Student: How does a binder hold on to a site where charged and polar side chains mingle with greasy ones? Covering a polar group costs it its water, so something has to replace those hydrogen bonds.

Tutor: That is the problem here. The target is the mitochondrial inner membrane protein Mpv17 from Steinernema, and the binder is a nanobody. All the structures and binding outcomes we discuss are computed predictions, not assay measurements.

Student: The target sequence is: MSALLKAYQRLMQRYPFPTQVLSAGILAASGDAFCQLLIQRNPKYDFVRTARFFGATVCVVAPLQTRWFRFLERHVNSRSAKIISPVKRVIVDQAFGAPFFNTLFLFSLASLEHRKVSTATHIVQHQIGPVLLANYKLWPFVQLFNFYVVPLHYRIVLLQFVGIFWNAYISYATQNRIMA

The starting nanobody is: QVQLQESGGGLVQAGGSLRLSCAASERISSNYLMGWFRQGPGKEREFAAAILWNDGNTYYADSVKGRFTISRDNDKNTVYLQMNSLKPDDTAVYYCAAIYRGSGTLYLKPEFLSYWGQGTQVTVSS

Predicted complex (target, then binder):
């Protein structure tokens, strides 16, 4: 455990952009795998579905989201109290980032599956409301808890652990469902 | 390219029964959904019933649940809709529809279906 954490930290220091993008892709794939194997318990595992989660994340969402978080870190600060800067970043991210990146991910998934923009748009319109509501119930509190309660050494571990379950929720909400 | 042909529509008295058939022009793979949509006079086309080819799971609109039964015959590439206890409100043009299922979420709305039949009229007199 400690050796794996140190290896990850070295990769993050040496290759921060590729490590972040690939980590996000692995989390998306892991969340979908968790949903297929443990929540839905499908008799056949769908590798194409997992590949779409990984591909949408690695090719579209994660590169943009990594740059978005770098923008927040550089430009959204409290000069008088650095301890308040995480609150400001969470507020800005949840107000603008969450709607944009959730929509982008849902659209990327739908587009990869259906290969038609009009169909993908209709799917996203049905999905974005519940997804955003779930996002606002979870992520602001997880991020604040992580910054103010969790020891610095374990903050990445908590976010990645929660991230697996978030991706499993997205998989459950968007995949292998028939909706009337 | 899948072509769909409906049959079995007609005139029936309220409380009566009809069975609709929909034959596909080529062998349906296990990853297809087939079903029925209907359009009443002056109304939008709406979902009625559907069946997944691979496991036979069925889906029904609330308005027909308990009265309609959908089934399939793999050997004939045909899906059947048994309509019992028909009401005048069931009067509509019934369309057979199909789509390759994939693994994502499929909404049972007309804009998400890929293949359509020409429709068959069902009229339920009071």

Numbering runs sequentially along each chain, with no antibody scheme. Design 1 changes R to D at position 101 and Y to L at position 107, both in the binder's CDR3 loop. What happens?

Tutor: The starting nanobody, our reference, has no reliable placement on the target, so neither residue has known partners. The design ranks lower. It is also unplaced, so contacts cannot explain why.

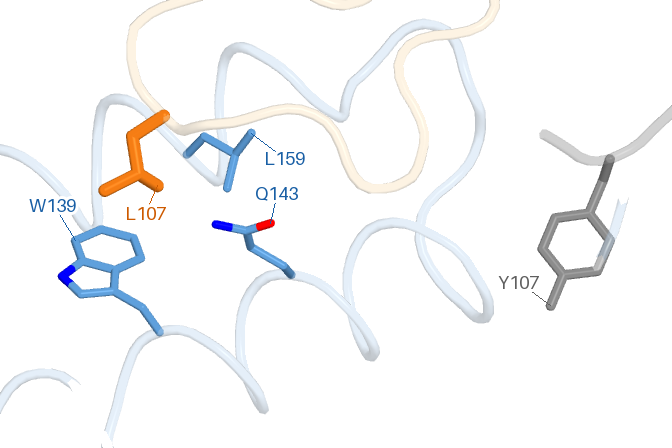
Y to L at position 107 near target W139, Q143 and L159, with the old binder laid onto the new pose, the old side chain gray, the new one orange and target residues blue. Here and below, any dashes link polar atoms that lie close in one sampled model; the discussion ignores those that don't recur across predictions.

Student: Design 2 removes a negative charge from CDR3, with E to T at position 111.

Tutor: E111 has no contacts we can trust. Computed binding goes down, and the pose remains uncertain.

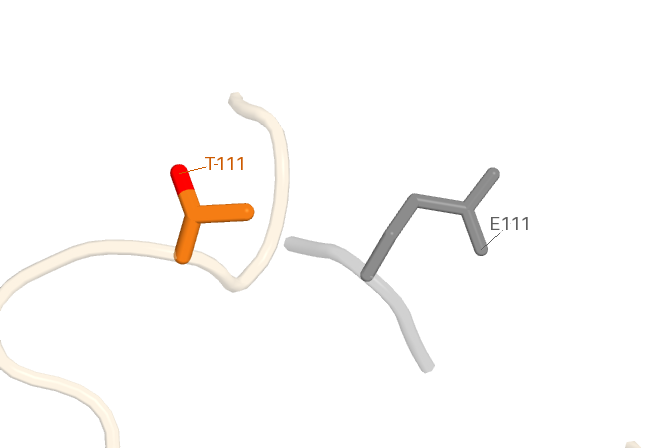
E to T at position 111, with the old binder overlaid on the new pose and no target residue near enough to draw.

Student: What about design 3, with R to L at position 101 and S to D at position 103?

Tutor: Again the original residues have no established partners. The calculation disfavors the pair, which makes CDR3 more negative but yields no dependable pose to interpret.

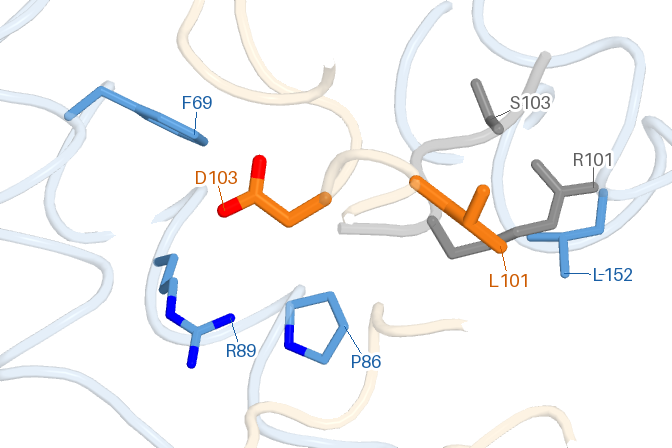
R to L at position 101 and S to D at position 103, with the old binder overlaid on the new pose, beside target F69, P86, R89 and L152.

Student: Design 4 combines Y to R at position 100 with L to V at position 108.

Tutor: Both are CDR3 residues whose contacts are unknown. This is a poorer predicted binder, still unplaced, and we cannot apportion the blame.

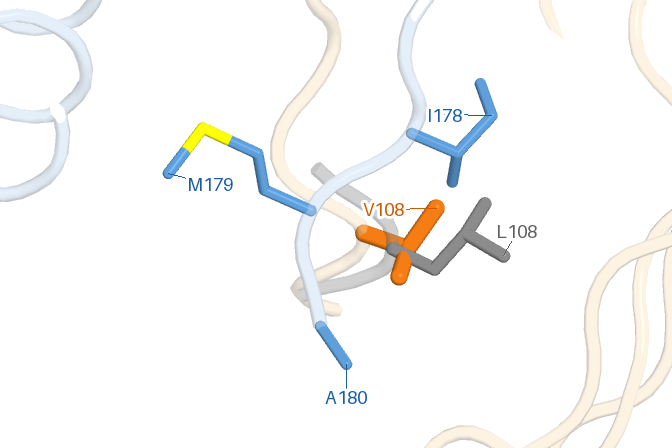
L to V at position 108, with target I178, M179 and A180.

Student: Design 5 adds a side chain, with G to L at position 104.

Tutor: G104, in the same loop, has no known partner either. The design ranks lower, and the greasy side chain does not settle the pose.

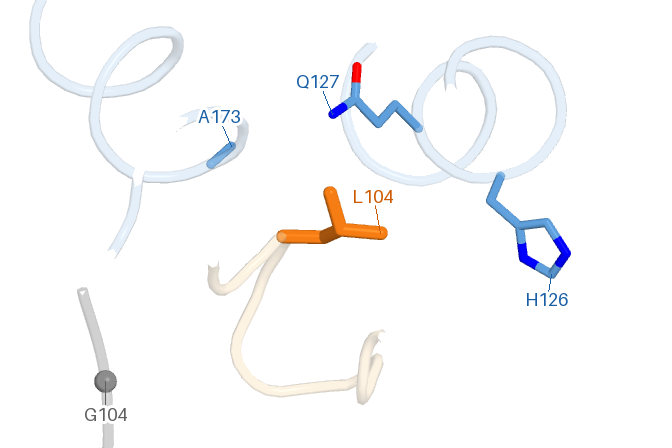
G to L at position 104, with the old binder overlaid on the new pose, near target H126, Q127 and A173.

Student: Design 6 has G to T at position 104 and L to F at position 113.

Tutor: Neither CDR3 residue starts with a defined contact. Computed binding goes up sharply, and this becomes the reference. The nanobody now has a confident pose. Its T104 hydrogen-bonds to target E113 through both backbone and side chain, and packs against target I123, while its F113 only grazes target T119. Threonine's hydroxyl and methyl plausibly suit neighboring acidic and greasy partners, but the mutations arrive together, so neither can claim the credit.

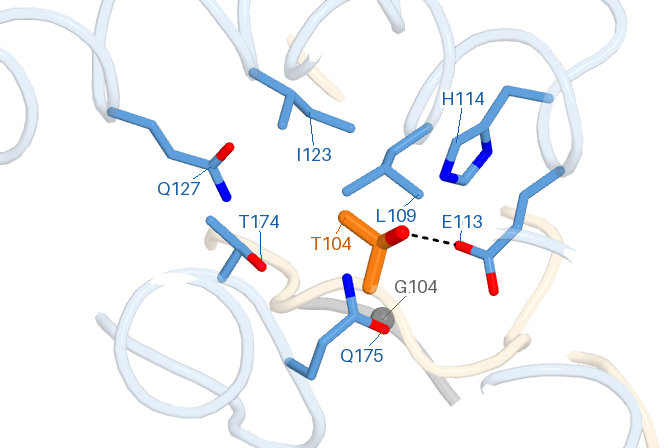
G to T at position 104 among target L109, E113, H114, I123, Q127, T174 and Q175.

Student: Design 7 builds on that with T to Y at position 105. What does the threonine do?

Tutor: Binder T105 makes a main-chain hydrogen bond with target T174, uses its hydroxyl to reach the backbone of T174 and Q175, and rests against R177 and M179. With tyrosine, the design ranks far lower. The pose becomes uncertain, probably because a long aromatic side chain cannot put its hydroxyl where threonine's sits.

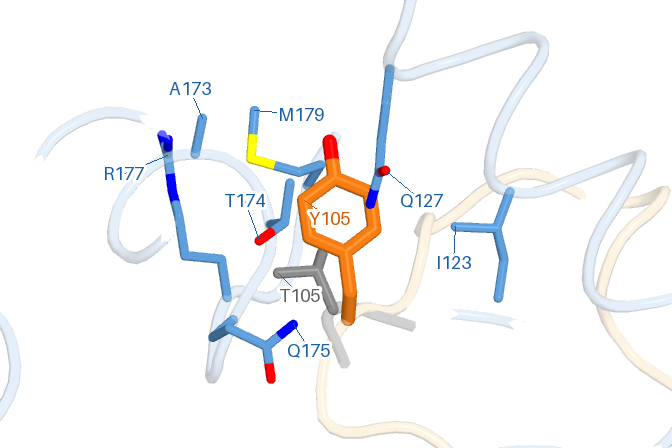
T to Y at position 105, with target I123, Q127, A173, T174, Q175, R177 and M179.

Student: Design 8 changes S to T at position 103 and S to R at position 114.

Tutor: Binder S103 lies against target R49, hydrogen-bonds to R52, E113 and Q175, and pairs backbones with N176. Binder S114 hydrogen-bonds to target T119. The calculation strongly disfavors the design, and no reliable pose survives. An extra methyl might crowd the polar network, or arginine might be repelled by nearby target K116. We cannot separate the two.

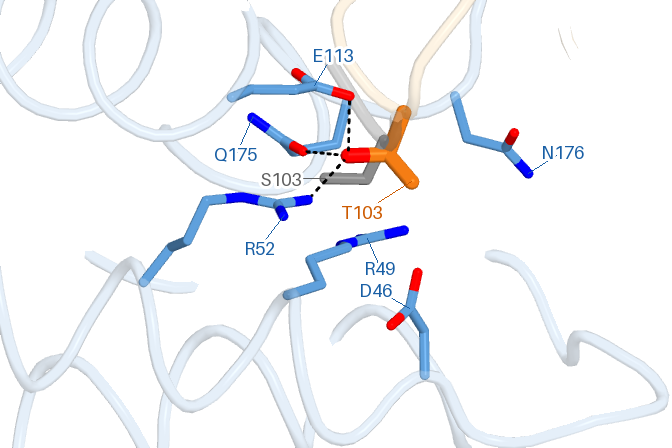
S to T at position 103 amid target D46, R49, R52, E113, Q175 and N176.

Student: Design 9 reverses a charge, with E to R at position 111.

Tutor: Binder E111 leans on target H122. The mutation gives a better predicted binder and is carried forward. R111 keeps that packing and adds a hydrogen bond from its backbone to H122, while binder Y115 now meets target K116. Arginine may seat this stretch of CDR3 more closely, though no salt bridge appears.

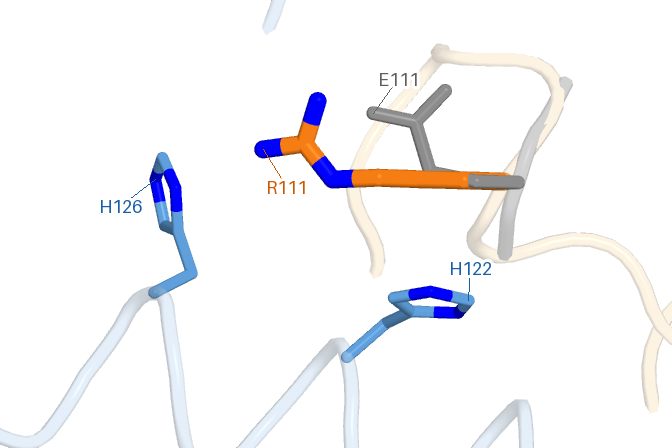
E to R at position 111 beside target H122 and H126.

Student: Design 10 is S to E at position 103 alone.

Tutor: The serine still sits among target R49, R52, E113, Q175 and N176. Computed binding goes down steeply. Binder E103 forms a salt bridge with target R49 and keeps its backbone bonds, but comes close to the like-charged D46 and loses serine's side-chain hydrogen bonds. Binder L52 also leaves target I178. One salt bridge apparently cannot repay the repulsion and the lost network.

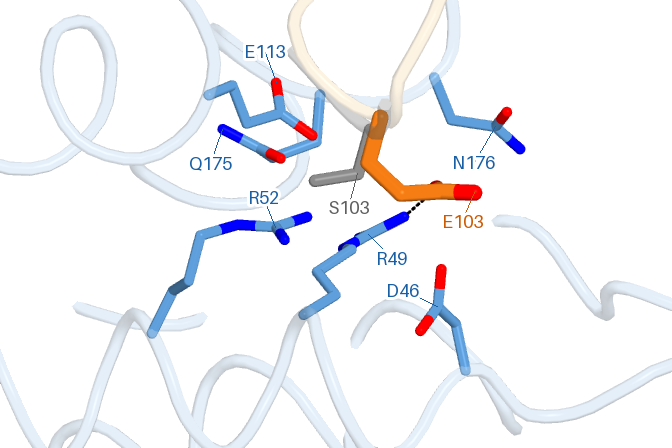
S to E at position 103, with target D46, R49, R52, E113, Q175 and N176.

Student: Design 11 pairs R to D at position 101 with G to E at position 102.

Tutor: Both make only faint contact, binder R101 with target N176, R177 and I178, and binder G102 with target R52 and E113. The design is a much poorer predicted binder, with no trustworthy placement. Added negative charge near target E113 could be responsible, as could the loss of glycine's flexibility.

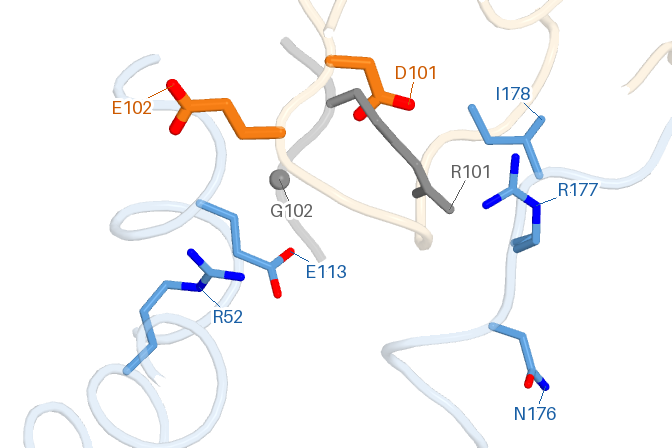
R to D at position 101 and G to E at position 102, near target R52, E113, N176, R177 and I178.

Student: What does R to L at position 111 do in design 12?

Tutor: Binder R111 has its packing and backbone bond with target H122. Leucine ranks lower. It still packs there, but the hydrogen bond goes, as does the contact between binder Y115 and target K116. Glutamate packs on H122 too, so packing alone seems not to explain arginine's advantage.

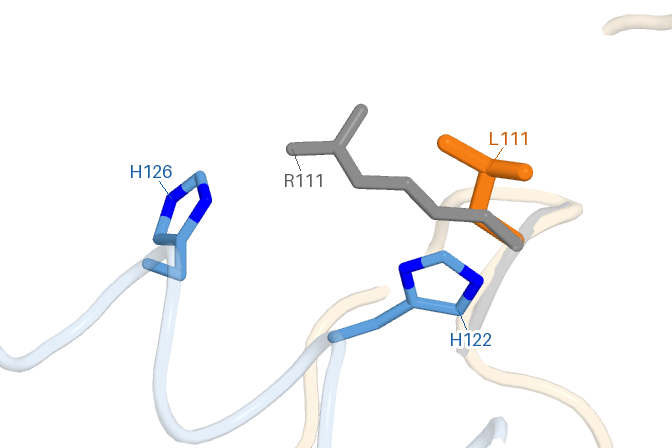
R to L at position 111 next to target H122 and H126.

Student: Design 13 changes L to F at position 106.

Tutor: Binder L106 forms main-chain hydrogen bonds with target R177 and M179. Phenylalanine is heavily disfavored by the calculation, and the pose is no longer dependable. The ring may stop the two backbones from lying together, so a side chain can matter even where the main chain makes the contacts.

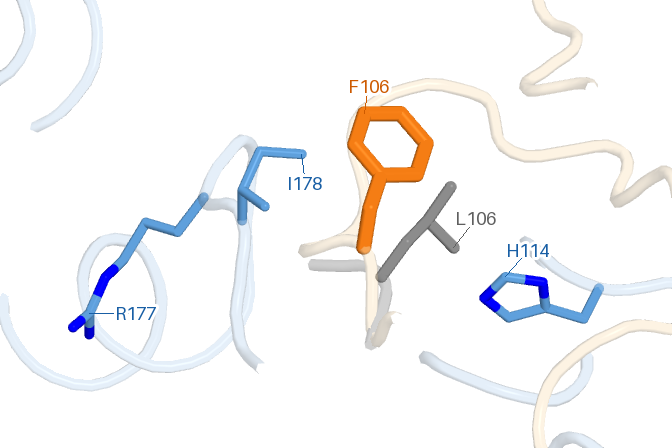
L to F at position 106, with target H114, R177 and I178.

Student: Design 14 has S to P at position 114.

Tutor: Binder S114 touches target K116 and hydrogen-bonds to T119. Computed binding goes up, making this the reference. P114 keeps the K116 contact and gives up the hydrogen bond. Elsewhere, binder F112 gains a backbone bond to target T119, binder R111 bonds to target H126, and binder L33 in CDR1 reaches target I178. Proline restricts the backbone, which may hold its neighbors in a useful shape.

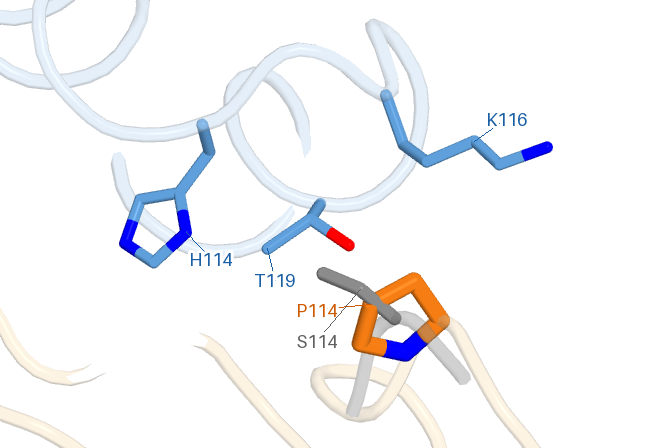
S to P at position 114 near target H114, K116 and T119.

Student: Next is design 15, with K to V at position 109.

Tutor: Binder K109 just brushes the target's last residue, A180. The design ranks much lower. Valine makes no lasting contact, binder L33 and R101 lose target I178, and binder T105 loses its packing against target M179. The faint original contact does not explain so large an effect; perhaps the branched valine reshapes CDR3.

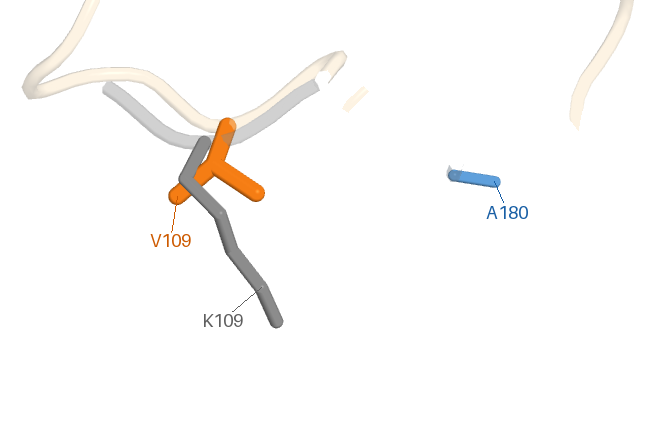
K to V at position 109 beside target A180.

Student: Design 16 swaps isomers, with I to L at position 99.

Tutor: Binder I99 packs against target H114. The calculation disfavors leucine, which only skims H114 and T119. Binder L33, R101 and T105 lose the same packing as in the previous design, suggesting that isoleucine's shape helps support the loop.

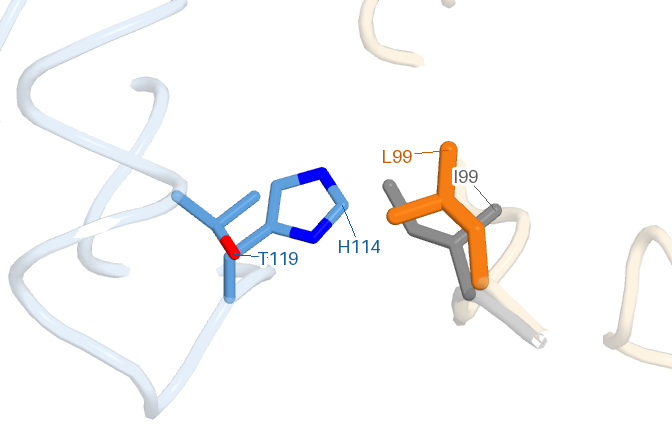
I to L at position 99, with target H114 and T119.

Student: Design 17 makes R to D at position 101 on its own.

Tutor: In this reference, binder R101 lies against target I178. Computed binding goes down a long way. D101 makes only glancing contact with target H114. Binder Y100 and G102 gain backbone bonds to target H114 and R52 respectively, but binder L33 and L52 lose target I178, and binder S103 no longer packs on target R49. Arginine's long carbon stem probably provides greasy cover that the short aspartate cannot.

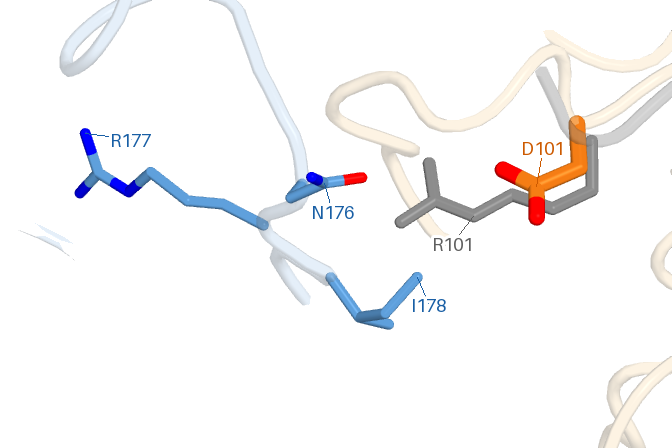
R to D at position 101 near target N176, R177 and I178.

Student: Design 18 combines G to N at position 102 with Y to F at position 107.

Tutor: Binder G102 hardly meets target E113, while binder Y107 packs against target H126, Q127 and M179 and hydrogen-bonds to Q127. The result is a far poorer predicted binder. N102 bonds to target R52 and E113, and binder Y100 to target H114 and R115. F107, lacking the hydroxyl, keeps target M179 but trades its other partners for H114 and I123. Binder L33, L52 and Y59 all lose target I178. Either mutation could drive this shift, and the new hydrogen bonds do not seem to compensate.

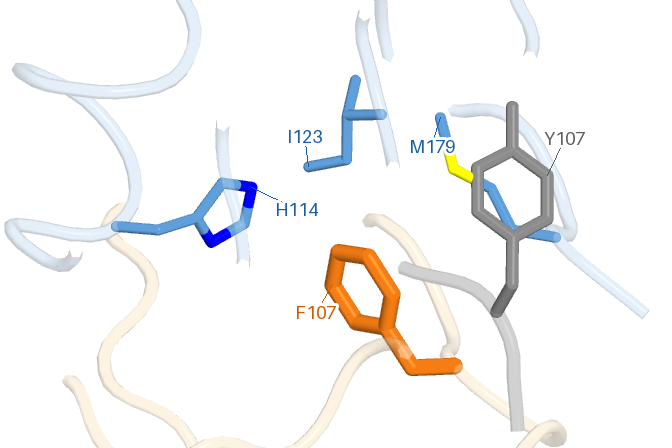
Y to F at position 107, with the old binder overlaid on the new pose, near target H114, I123 and M179.

Student: Which design is best overall?

Tutor: Design 14, which ranks far higher than the start and has a confident predicted interface. It carries G to T at position 104, E to R at position 111, L to F at position 113 and S to P at position 114.

Its sequence is: QVQLQESGGGLVQAGGSLRLSCAASERISSNYLMGWFRQGPGKEREFAAAILWNDGNTYYADSVKGRFTISRDNDKNTVYLQMNSLKPDDTAVYYCAAIYRGSTTLYLKPRFFPYWGQGTQVTVSS

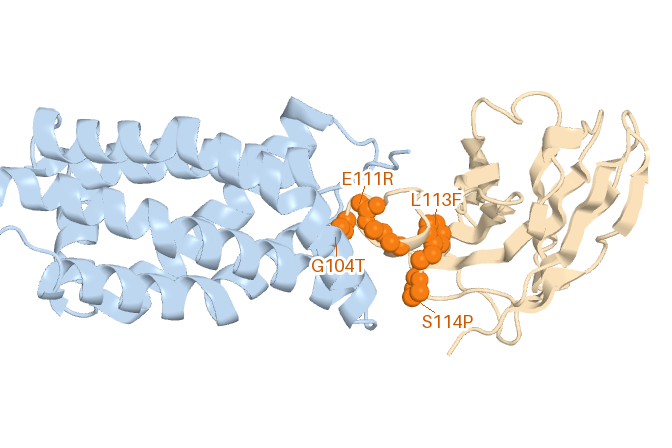
The final complex, with the target pale blue, the binder pale orange and side chains that differ from the start as orange spheres.

Student: So what does this target want from a binder?

Tutor: The predictions favor a CDR3 that pairs its backbone with the target's tail, from T174 to M179, through binder positions 103, 105, 106 and 108. They favor small hydroxyl side chains at its center: serine at 103 for target R52 and Q175, threonine at 104 for target E113, and threonine at 105 for the tail's backbone.

Target I178 is covered by binder L33, L52, Y59, L108 and the long R101, and several disfavored designs lose part of that cover. Along the target helix from T119 to Q127, the best design offers Y107, R111 and F112, which combine packing with hydrogen bonds. The calculation also prefers isoleucine at binder position 99, lysine at 109 and proline at 114.

It argues against acidic residues at binder positions 101 and 103, aromatic rings at 105 and 106, and new polar contacts gained at the expense of packing around target I178.